The binder, a nanobody, covered a mixed surface of helices and loops on thymidylate kinase from Gemmataceae: a largely hydrophobic pocket, a polar loop, and a patch where aromatic and charged side chains lay close together. The structures and the direction of every binding change were computed, and none was confirmed by measurement.

Target sequence: MFFSLDGLDGTGKSTQCRLLVDWLNATGYPATGCIDPGGTELGAKIRSLLLDNRQQMHVRTEALLFMASRAELVETVIRPALEAGRIVISDRYLLANVVYQGHAGDLDPDALWSIGSFSTHGMNPDHIFLLDLPSDQAHQRLVRPHDRMEAKGSTFRERVRQGFLREASRRPDQITIVDASAEIDVVFANLQQLIRPFLER

Starting nanobody: EVQLVESGGGLVQPGGSLRLSCAASGFDIGYYEMSWVRQAPGKGLEWVSYISRGGNTINYADSVKGRFTISRDNSKNTLYLQMNSLRAEDTASYYCAREGSQLSNEVVWGQGTLVTVSS

Predicted starting complex, target first:
């Protein structure tokens, strides 16, 4: 059983991944967490290239570096864990690539899904949990303009969010939107409730 | 040093036009998503326009759509905002912004250039 969590930065993905892995292990379901990109020795080097502000690259190169990190993660971490009967919880996966480099970055999302299928040798999550801040727009409208424009409040961030929502609407049986505006323990409880039916199968 | 410097602001009458420039140094603008953002006196920041790093996706706020045109010249490392049919409500400081990325949330801001639309 393979799940991924996705969404914008600041939605609590890494925290929720850790909480879910701990919960599964504590309740008798062997589980492993991983992070995309990174999560392997090679992947960490690739992540460093992507983070280096002095390393400029075209969006196609960026997309392929994410794909390369994911290919290594799949073959050396995810696939072995699944074959050992463990549940895998990934902090991001192919969906983020499609959204950040496709919808927000001008590459064709369908091409990225296709290249991603090759790169992962067809390894897909059984389900994707998209952590979303649906009240974010409501708060922006209710808060005076001085108070809302931060270094993070950009049109890129909104394009990314809309890209996630569009992919979720296209794949409603594979992607569930989770309200990430609540407290950490409430979001965690909601994720547990969503995962339980998969464990009973 | 990464820097953005806006220019081209000034006083203009309603219905007039201005072209804002944003000169980038320390990085190549062709590798980043870029935006124009404005702040009217006593107000918060309002997003105005966006251009993707490939240049294929361009968006505008509804308040400026059809009147403003974002563009860039990668050979001059400069972002532009052509503002036509200016209105009093377009009076603001206009800022150029280099957007964050998937792995970094940091937005780089320019110092701004003041546009005043007044008779």
């Amino acid at each position: 059983m393979f799940f991924s969590l996705d969404g914008l930065d600041g939605t609590g993905k890494s925290t929720q991944c850790r909480l879910l892995v701990d919960w599964l292990n504590a309740t008798g379901y062997p589980a492993t967490g991983c992070i995309d990109p990174g999560g392997t020795e090679l992947g960490a080097k690739i992540r460093s290239l992507l983070l280096d502000n002095r390393q400029q690259m075209h969006v196609r190169t960026e997309a392929l570096l994410f794909m390369a990190s994911r290919a290594e993660l799949v073959e050396t971490v995810i696939r072995p864990a699944l074959e050992a009967g463990r549940i895998v919880i990934s902090d991001r996966y192919l969906l983020a690539n499609v959204v950040y480099q496709g919808h927000a970055g001008d590459l064709d999302p369908d091409a990225l899904w296709s290249i991603g299928s090759f790169s992962t040798h067809g390894m897909n999550p059984d389900h994707i949990f998209l952590l979303d801040l649906p009240s974010d727009q409501a708060h922006q409208r209710l808060v005076r303009p001085h108070d809302r424009m931060e270094a993070k409040g950009s049109t890129f961030r909104e394009r990314v969010r809309q890209g996630f929502l569009r992919e979720a609407s296209r794949r409603p049986d594979q992607i569930t939107i989770v309200d990430a505006s609540a407290e950490i323990d409430v979001v965690f409880a909601n994720l547990q409730q969503l995962i339980r039916p998969f464990l009973e199968r | 040093e990464v820097q953005l410097v806006e220019s081209g602001g000034g006083l203009v009458q309603p219905g007039g036009s201005l072209r804002l420039s944003c000169a980038a140094s320390g990085f190549d603008i062709g590798y980043y998503e870029m935006s124009w953002v404005r702040q009217a006196p006593g107000k918060g920041l309002e997003w105005v326009s966006y251009i993707s790093r490939g240049g294929n996706t361009i968006n505008y706020a509804d308040s400026v759509k059809g009147r403003f045109t974002i563009s860039r010249d990668n050979s001059k490392n400069t972002l532009y905002l052509q503002m036509n049919s200016l209105r009093a409500e377009d009076t603001a400081s206009y800022y150029c912004a280099r957007e964050g990325s998937q792995l970094s949330n940091e937005v780089v801001w320019g110092q701004g250039t003041l546009v005043t639309v007044s008779s």

Numbering runs sequentially along each chain, without an antibody scheme. Each step mutated the best design so far, called the incumbent.

Step 1 was E33F/Y50T/E99I. Binder E33 (CDR1), Y50 (CDR2) and E99 (CDR3) all touched target F156, and Y50 also reached target A104, T155 and R159. Affinity probably sank far below the incumbent's. No reliable pose emerged, so there were no contacts to apportion the loss.

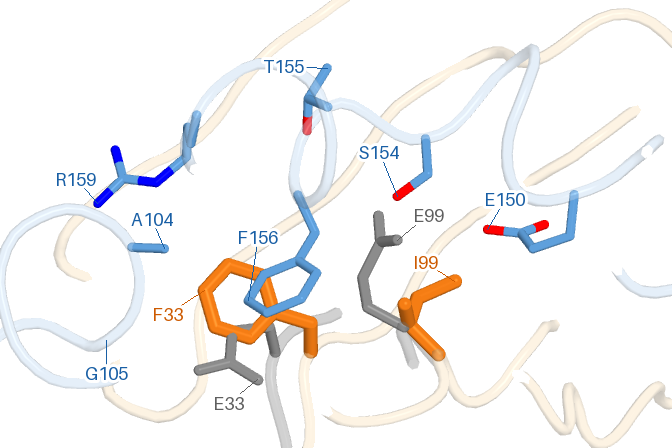
E99I and E33F near target T155, F156 and R159, with old side chains gray, new ones orange and target residues blue. These views use one predicted model apiece and draw its polar contacts as dashes; a bond that most other predictions lack is treated as absent in the text.

Step 2, N105P, altered a CDR3 residue resting against target D9. It was predicted to enhance affinity and was carried forward. Proline kept that contact, while binder V107 met target L142 and binder D28 added a hydrogen bond to target Q56. Proline restricts the backbone and may have steadied the loop.

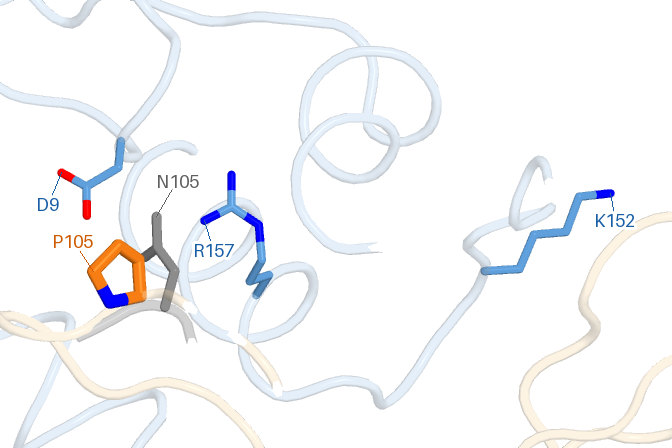
N105P with target D9, K152 and R157.

Step 3 combined E33D/R53K/L103F. Binder E33 touched target F156, R53 in CDR2 formed a salt bridge with target E62, and L103 in CDR3 sat among target P37, R47, L50, L51 and F66. The variant was predicted to be a much weaker binder. Although each mutation preserved charge or hydrophobicity, the complex could not be modelled with confidence.

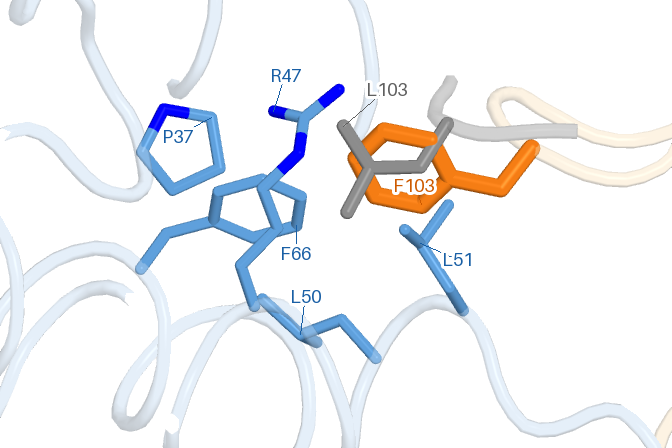
L103F with target P37, R47, L50, L51 and F66.

Step 4, E106D, shortened a CDR3 side chain that only grazed target L142. It was a probable wash, and the incumbent stayed. Aspartate found no stable partner, the pose shifted, and binder V107 left target L142, suggesting that this edge contributed little.

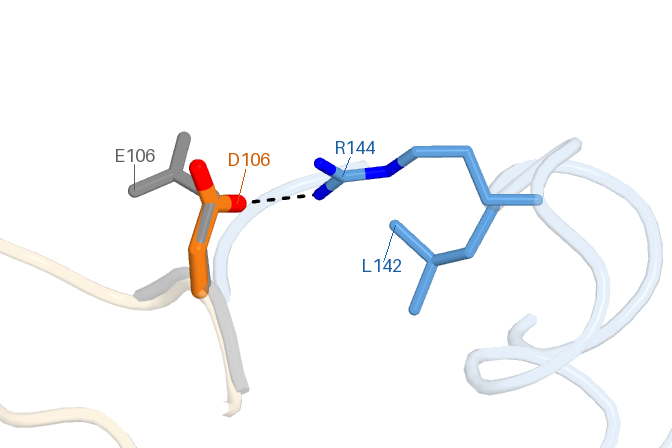
E106D with target L142 and R144.

Step 5 made Y50P/G55L in CDR2. Binder Y50 lay across target S154, T155, F156 and R159, whereas G55 had no lasting contact. Affinity probably fell below the incumbent's. Proline reached only target T155, and leucine found no partner. Losing the broad aromatic face was a plausible cause, though replacing a flexible glycine may also have mattered.

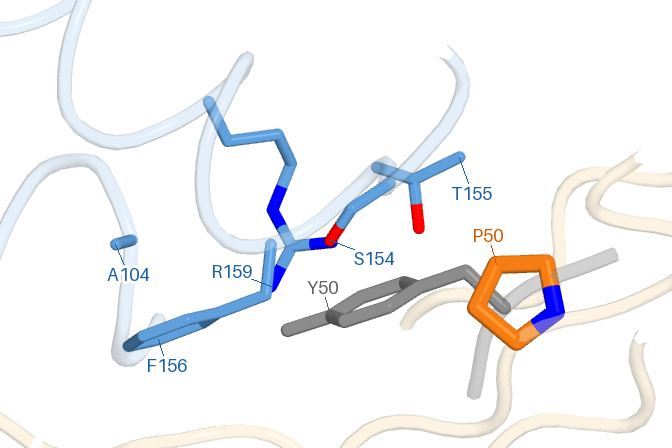
Y50P with target S154, T155, F156 and R159.

Step 6, R53Q, replaced the arginine that leaned on target V59 and paired with target E62. The predicted reduction in affinity was large. In a shifted pose, glutamine touched target H58 and hydrogen-bonded to the backbone of target V59, but the salt bridge was gone. A neutral amide apparently could not stand in for that charge pair.

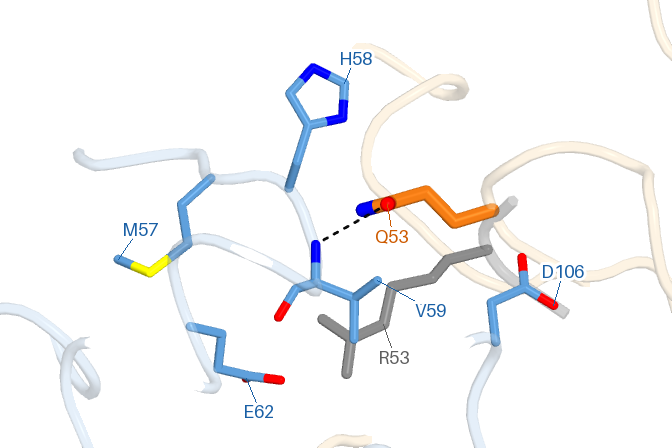
R53Q with target H58, V59 and E62.

Step 7 was D28T/G54L/N56K. Binder D28 in CDR1 hydrogen-bonded to target Q56; in CDR2, G54 had no steady partner and N56 brushed target D106. The variant was predicted to bind more strongly and became the incumbent. Threonine held target Q56 through a backbone hydrogen bond, leucine settled against target H58, V59 and D106, and lysine lay against target D106. Binder T57 also gained hydrogen bonds to target D106 and R159. Fuller packing around CDR2 may explain the gain, but no mutation was tested alone.

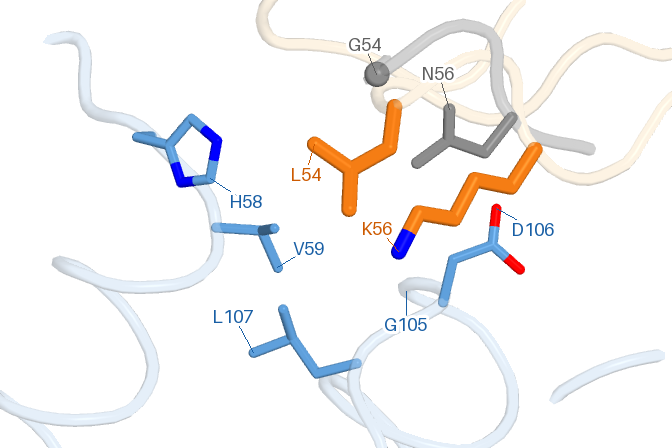
G54L and N56K with target H58, V59 and D106.

Step 8, L103V, trimmed the leucine lodged among target P37, R47, L50, L51 and F66. It was a probable impairment. The pose moved, and valine kept target L50, L51 and F66 and met E62, but lost P37 and R47. It seemed too short to span the pocket.

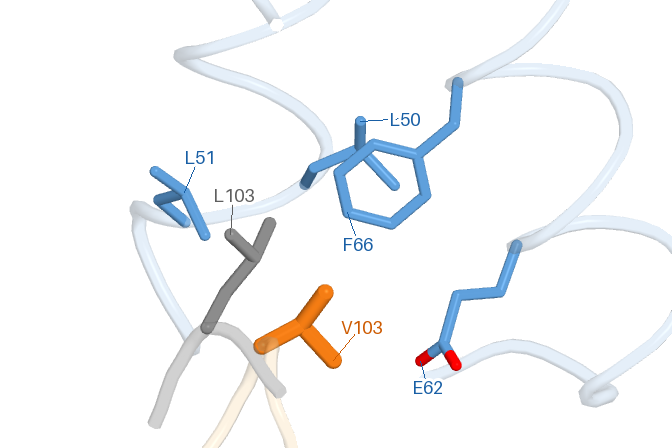
L103V with target L50, L51, E62 and F66, the old binder superposed on the new pose.

Step 9 made F27R/E33S in CDR1, where F27 skimmed target Q56 and E33 touched target F156. Affinity probably rose above the incumbent's, and both were carried forward. Arginine had no stable contact, and serine stayed against target F156. Binder L54 gained a backbone hydrogen bond to target D106, and framework N77 bonded to target Q56, while other bonds to those residues lapsed. Removing a charge beside an aromatic ring may have helped, though the two effects were not separated.

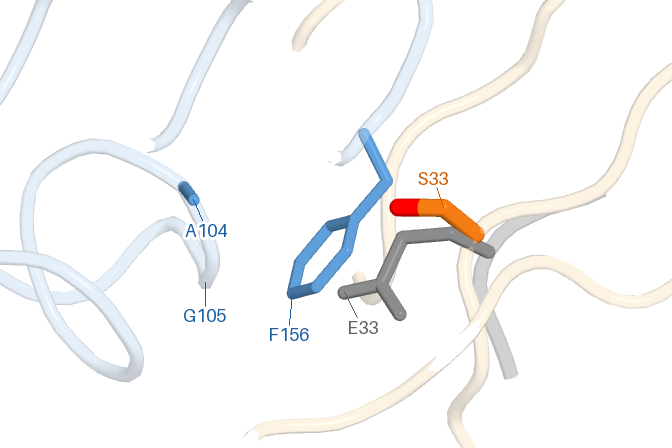
E33S with target A104, G105 and F156.

Step 10, S52L, replaced a CDR2 serine that hydrogen-bonded to target D106. The change was modelled as affinity-neutral and was not kept. Leucine pressed against target D106 and R159, but the pose shifted and binder S33 and Y50 left target F156. New packing may have roughly offset these losses and the missing bond.

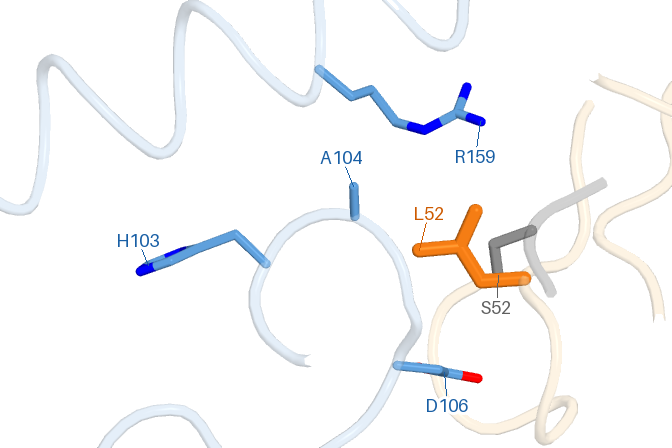
S52L with target H103, A104, D106 and R159.

Step 11 tested L103F alone, at the leucine enclosed by target P37, R47, L50, L51 and F66. The variant was predicted to be a weaker binder. Phenylalanine touched the same residues, but binder P105 lost target D9 and binder N77 lost target Q56. Taken with valine, this suggested a pocket sensitive to size and shape, with leucine the closest fit.

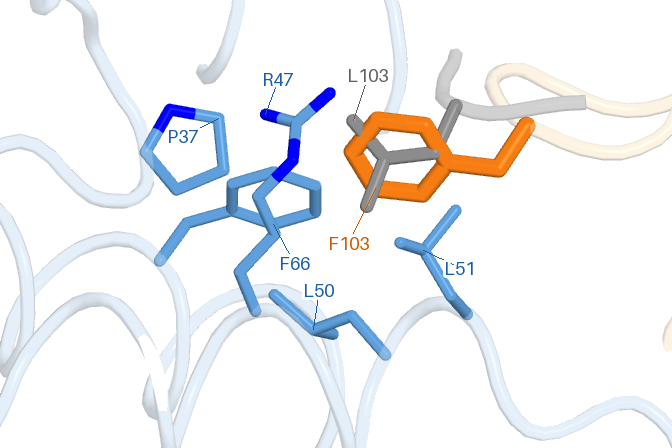
L103F amid target P37, R47, L50, L51 and F66.

Step 12 was Y31H/Y50S/N59L. Binder Y31 in CDR1 covered target Q56, M57 and H58; Y50 spanned target S154 to F156 and hydrogen-bonded to R159; and N59 in CDR2 grazed target S154. The result was a probable impairment, and a large one. Histidine kept only target M57, adding a bond to its backbone, while serine and leucine both met target T155. New hydrogen bonds apparently could not replace the tyrosines' coverage, though individual shares remained unknown.

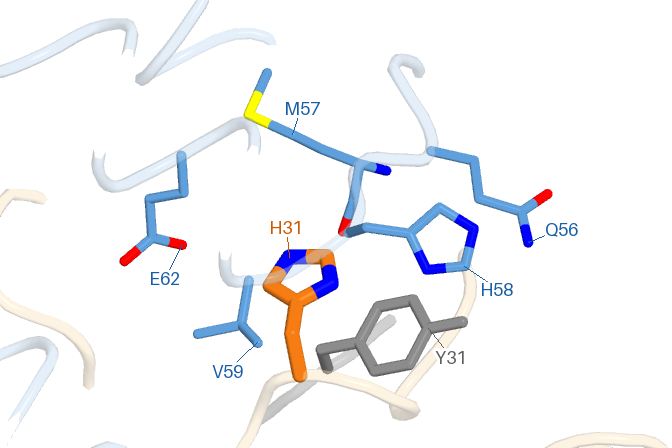
Y31H with target Q56, M57 and H58.

Step 13, Y50K, changed only the tyrosine lying over target S154, T155, F156 and R159. Affinity probably dropped far below the incumbent's. Lysine bonded to the backbone of target S154, but gave up the packing and brought a positive charge close to target R159. Repulsion likely compounded the loss of the ring, which every substitution here had shared.

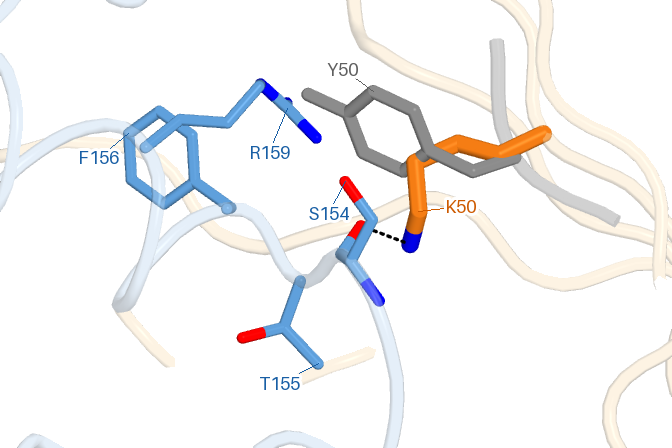
Y50K with target S154, T155, F156 and R159.

Step 14 combined T28N/S52Y/E99Q. Binder T28 lightly touched target Q56, S52 bonded to target D106, and E99 rested on target F156. The set was predicted to reduce affinity sharply. Asparagine had no steady contact, glutamine stayed on target F156, and tyrosine reached target G105, D106 and F156. The pose shifted and binder Y50 lost its bond to target R159. Tyrosine may have crowded a site that tolerated leucine, but it was not tested separately.

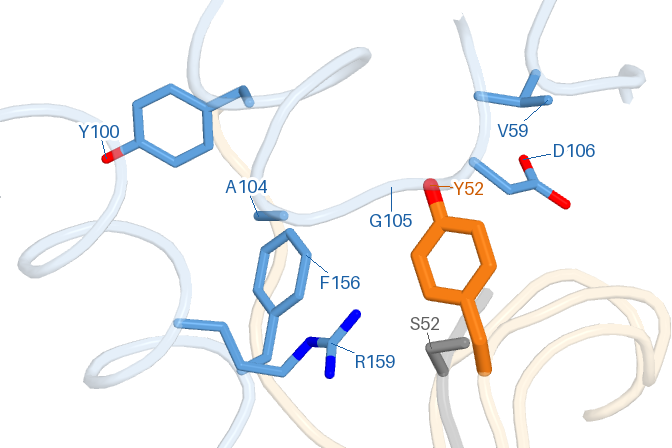
S52Y with target G105, D106, F156 and R159.

Step 15, Q102V, replaced a CDR3 glutamine that lay against target F66 and Y100 and hydrogen-bonded to target Q101. The variant was expected to bind more weakly. Valine retained both aromatic neighbours and touched target R92, but its side chain could not hydrogen-bond, a likely reason for the decline. Framework W109 also lost target M149.

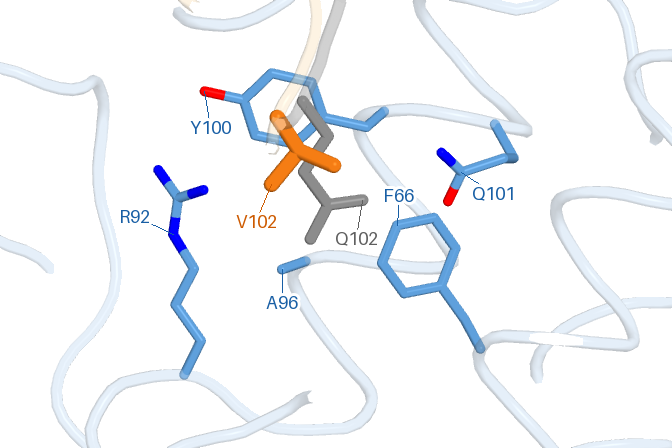
Q102V with target F66, R92, Y100 and Q101.

Step 16 made S33M/G100R. Binder S33 touched target F156, and G100 in CDR3 just reached the same ring. It was a probable impairment. Methionine spread over target T155, F156 and R159, while arginine formed a salt bridge with target E150 but approached the like-charged target R157. Binder Y50, P105 and W109 each lost a partner, so the added bulk may have displaced more useful packing.

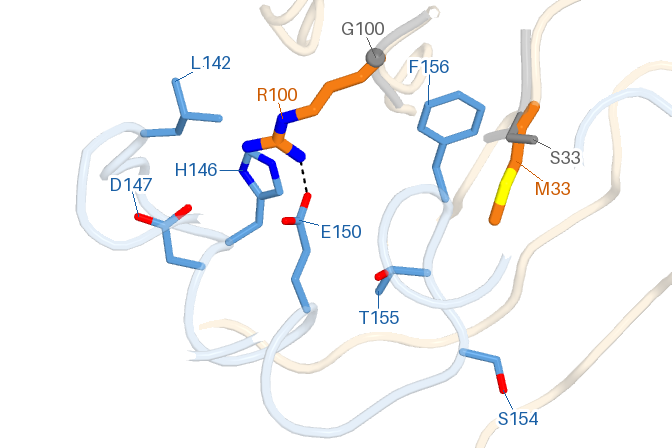
S33M and G100R with target E150, T155 and F156.

Step 17, R27Q, replaced a CDR1 arginine with no lasting target contact. Affinity probably rose above the incumbent's, and the mutation was kept. Glutamine lay against target N53 and hydrogen-bonded to it. Binder Y32 and the backbone of T28 also bonded to target N53, while binder N77 released target Q56. The neutral amide seemed to let CDR1 settle onto this polar loop.

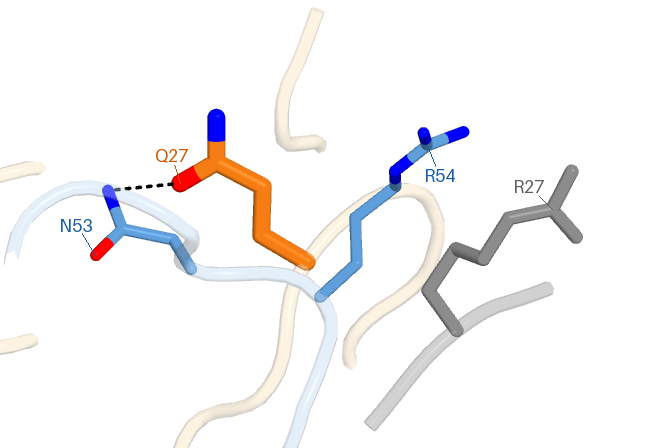
R27Q with target N53 and R54, the old binder superposed on the new pose.

That variant was the best overall. It carried F27Q/D28T/E33S/G54L/N56K/N105P, had a confidently modelled interface, and was predicted to bind far better than the starting nanobody.

Final nanobody: EVQLVESGGGLVQPGGSLRLSCAASGQTIGYYSMSWVRQAPGKGLEWVSYISRLGKTINYADSVKGRFTISRDNSKNTLYLQMNSLRAEDTASYYCAREGSQLSPEVVWGQGTLVTVSS

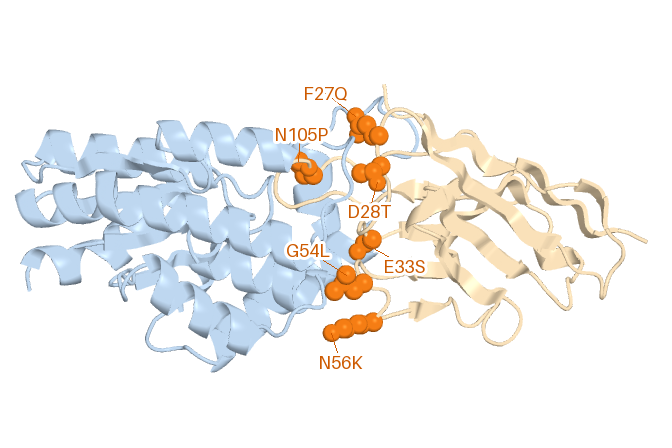
The final complex, with the target pale blue, the binder pale orange and side chains that differ from the start as orange spheres.

The predictions favored keeping four binder residues: L103 in the target's P37/R47/L50/L51/F66 pocket, Q102 bonded to target Q101, R53 paired with target E62, and Y50 across target T155, F156 and R159. Around these, they favored proline at binder position 105 and a neutral amide at 27 facing target N53. With support only from combined mutations, they also favored a small residue at 33, leucine at 54 and lysine at 56 near target D106, and retention of Y31. They disfavored valine or phenylalanine at 103, a nonpolar side chain at 102, loss of the charge at 53, and loss of the ring at 50, especially for a positive charge beside target R159. Added bulk around target F156 also fared poorly in the combinations tried.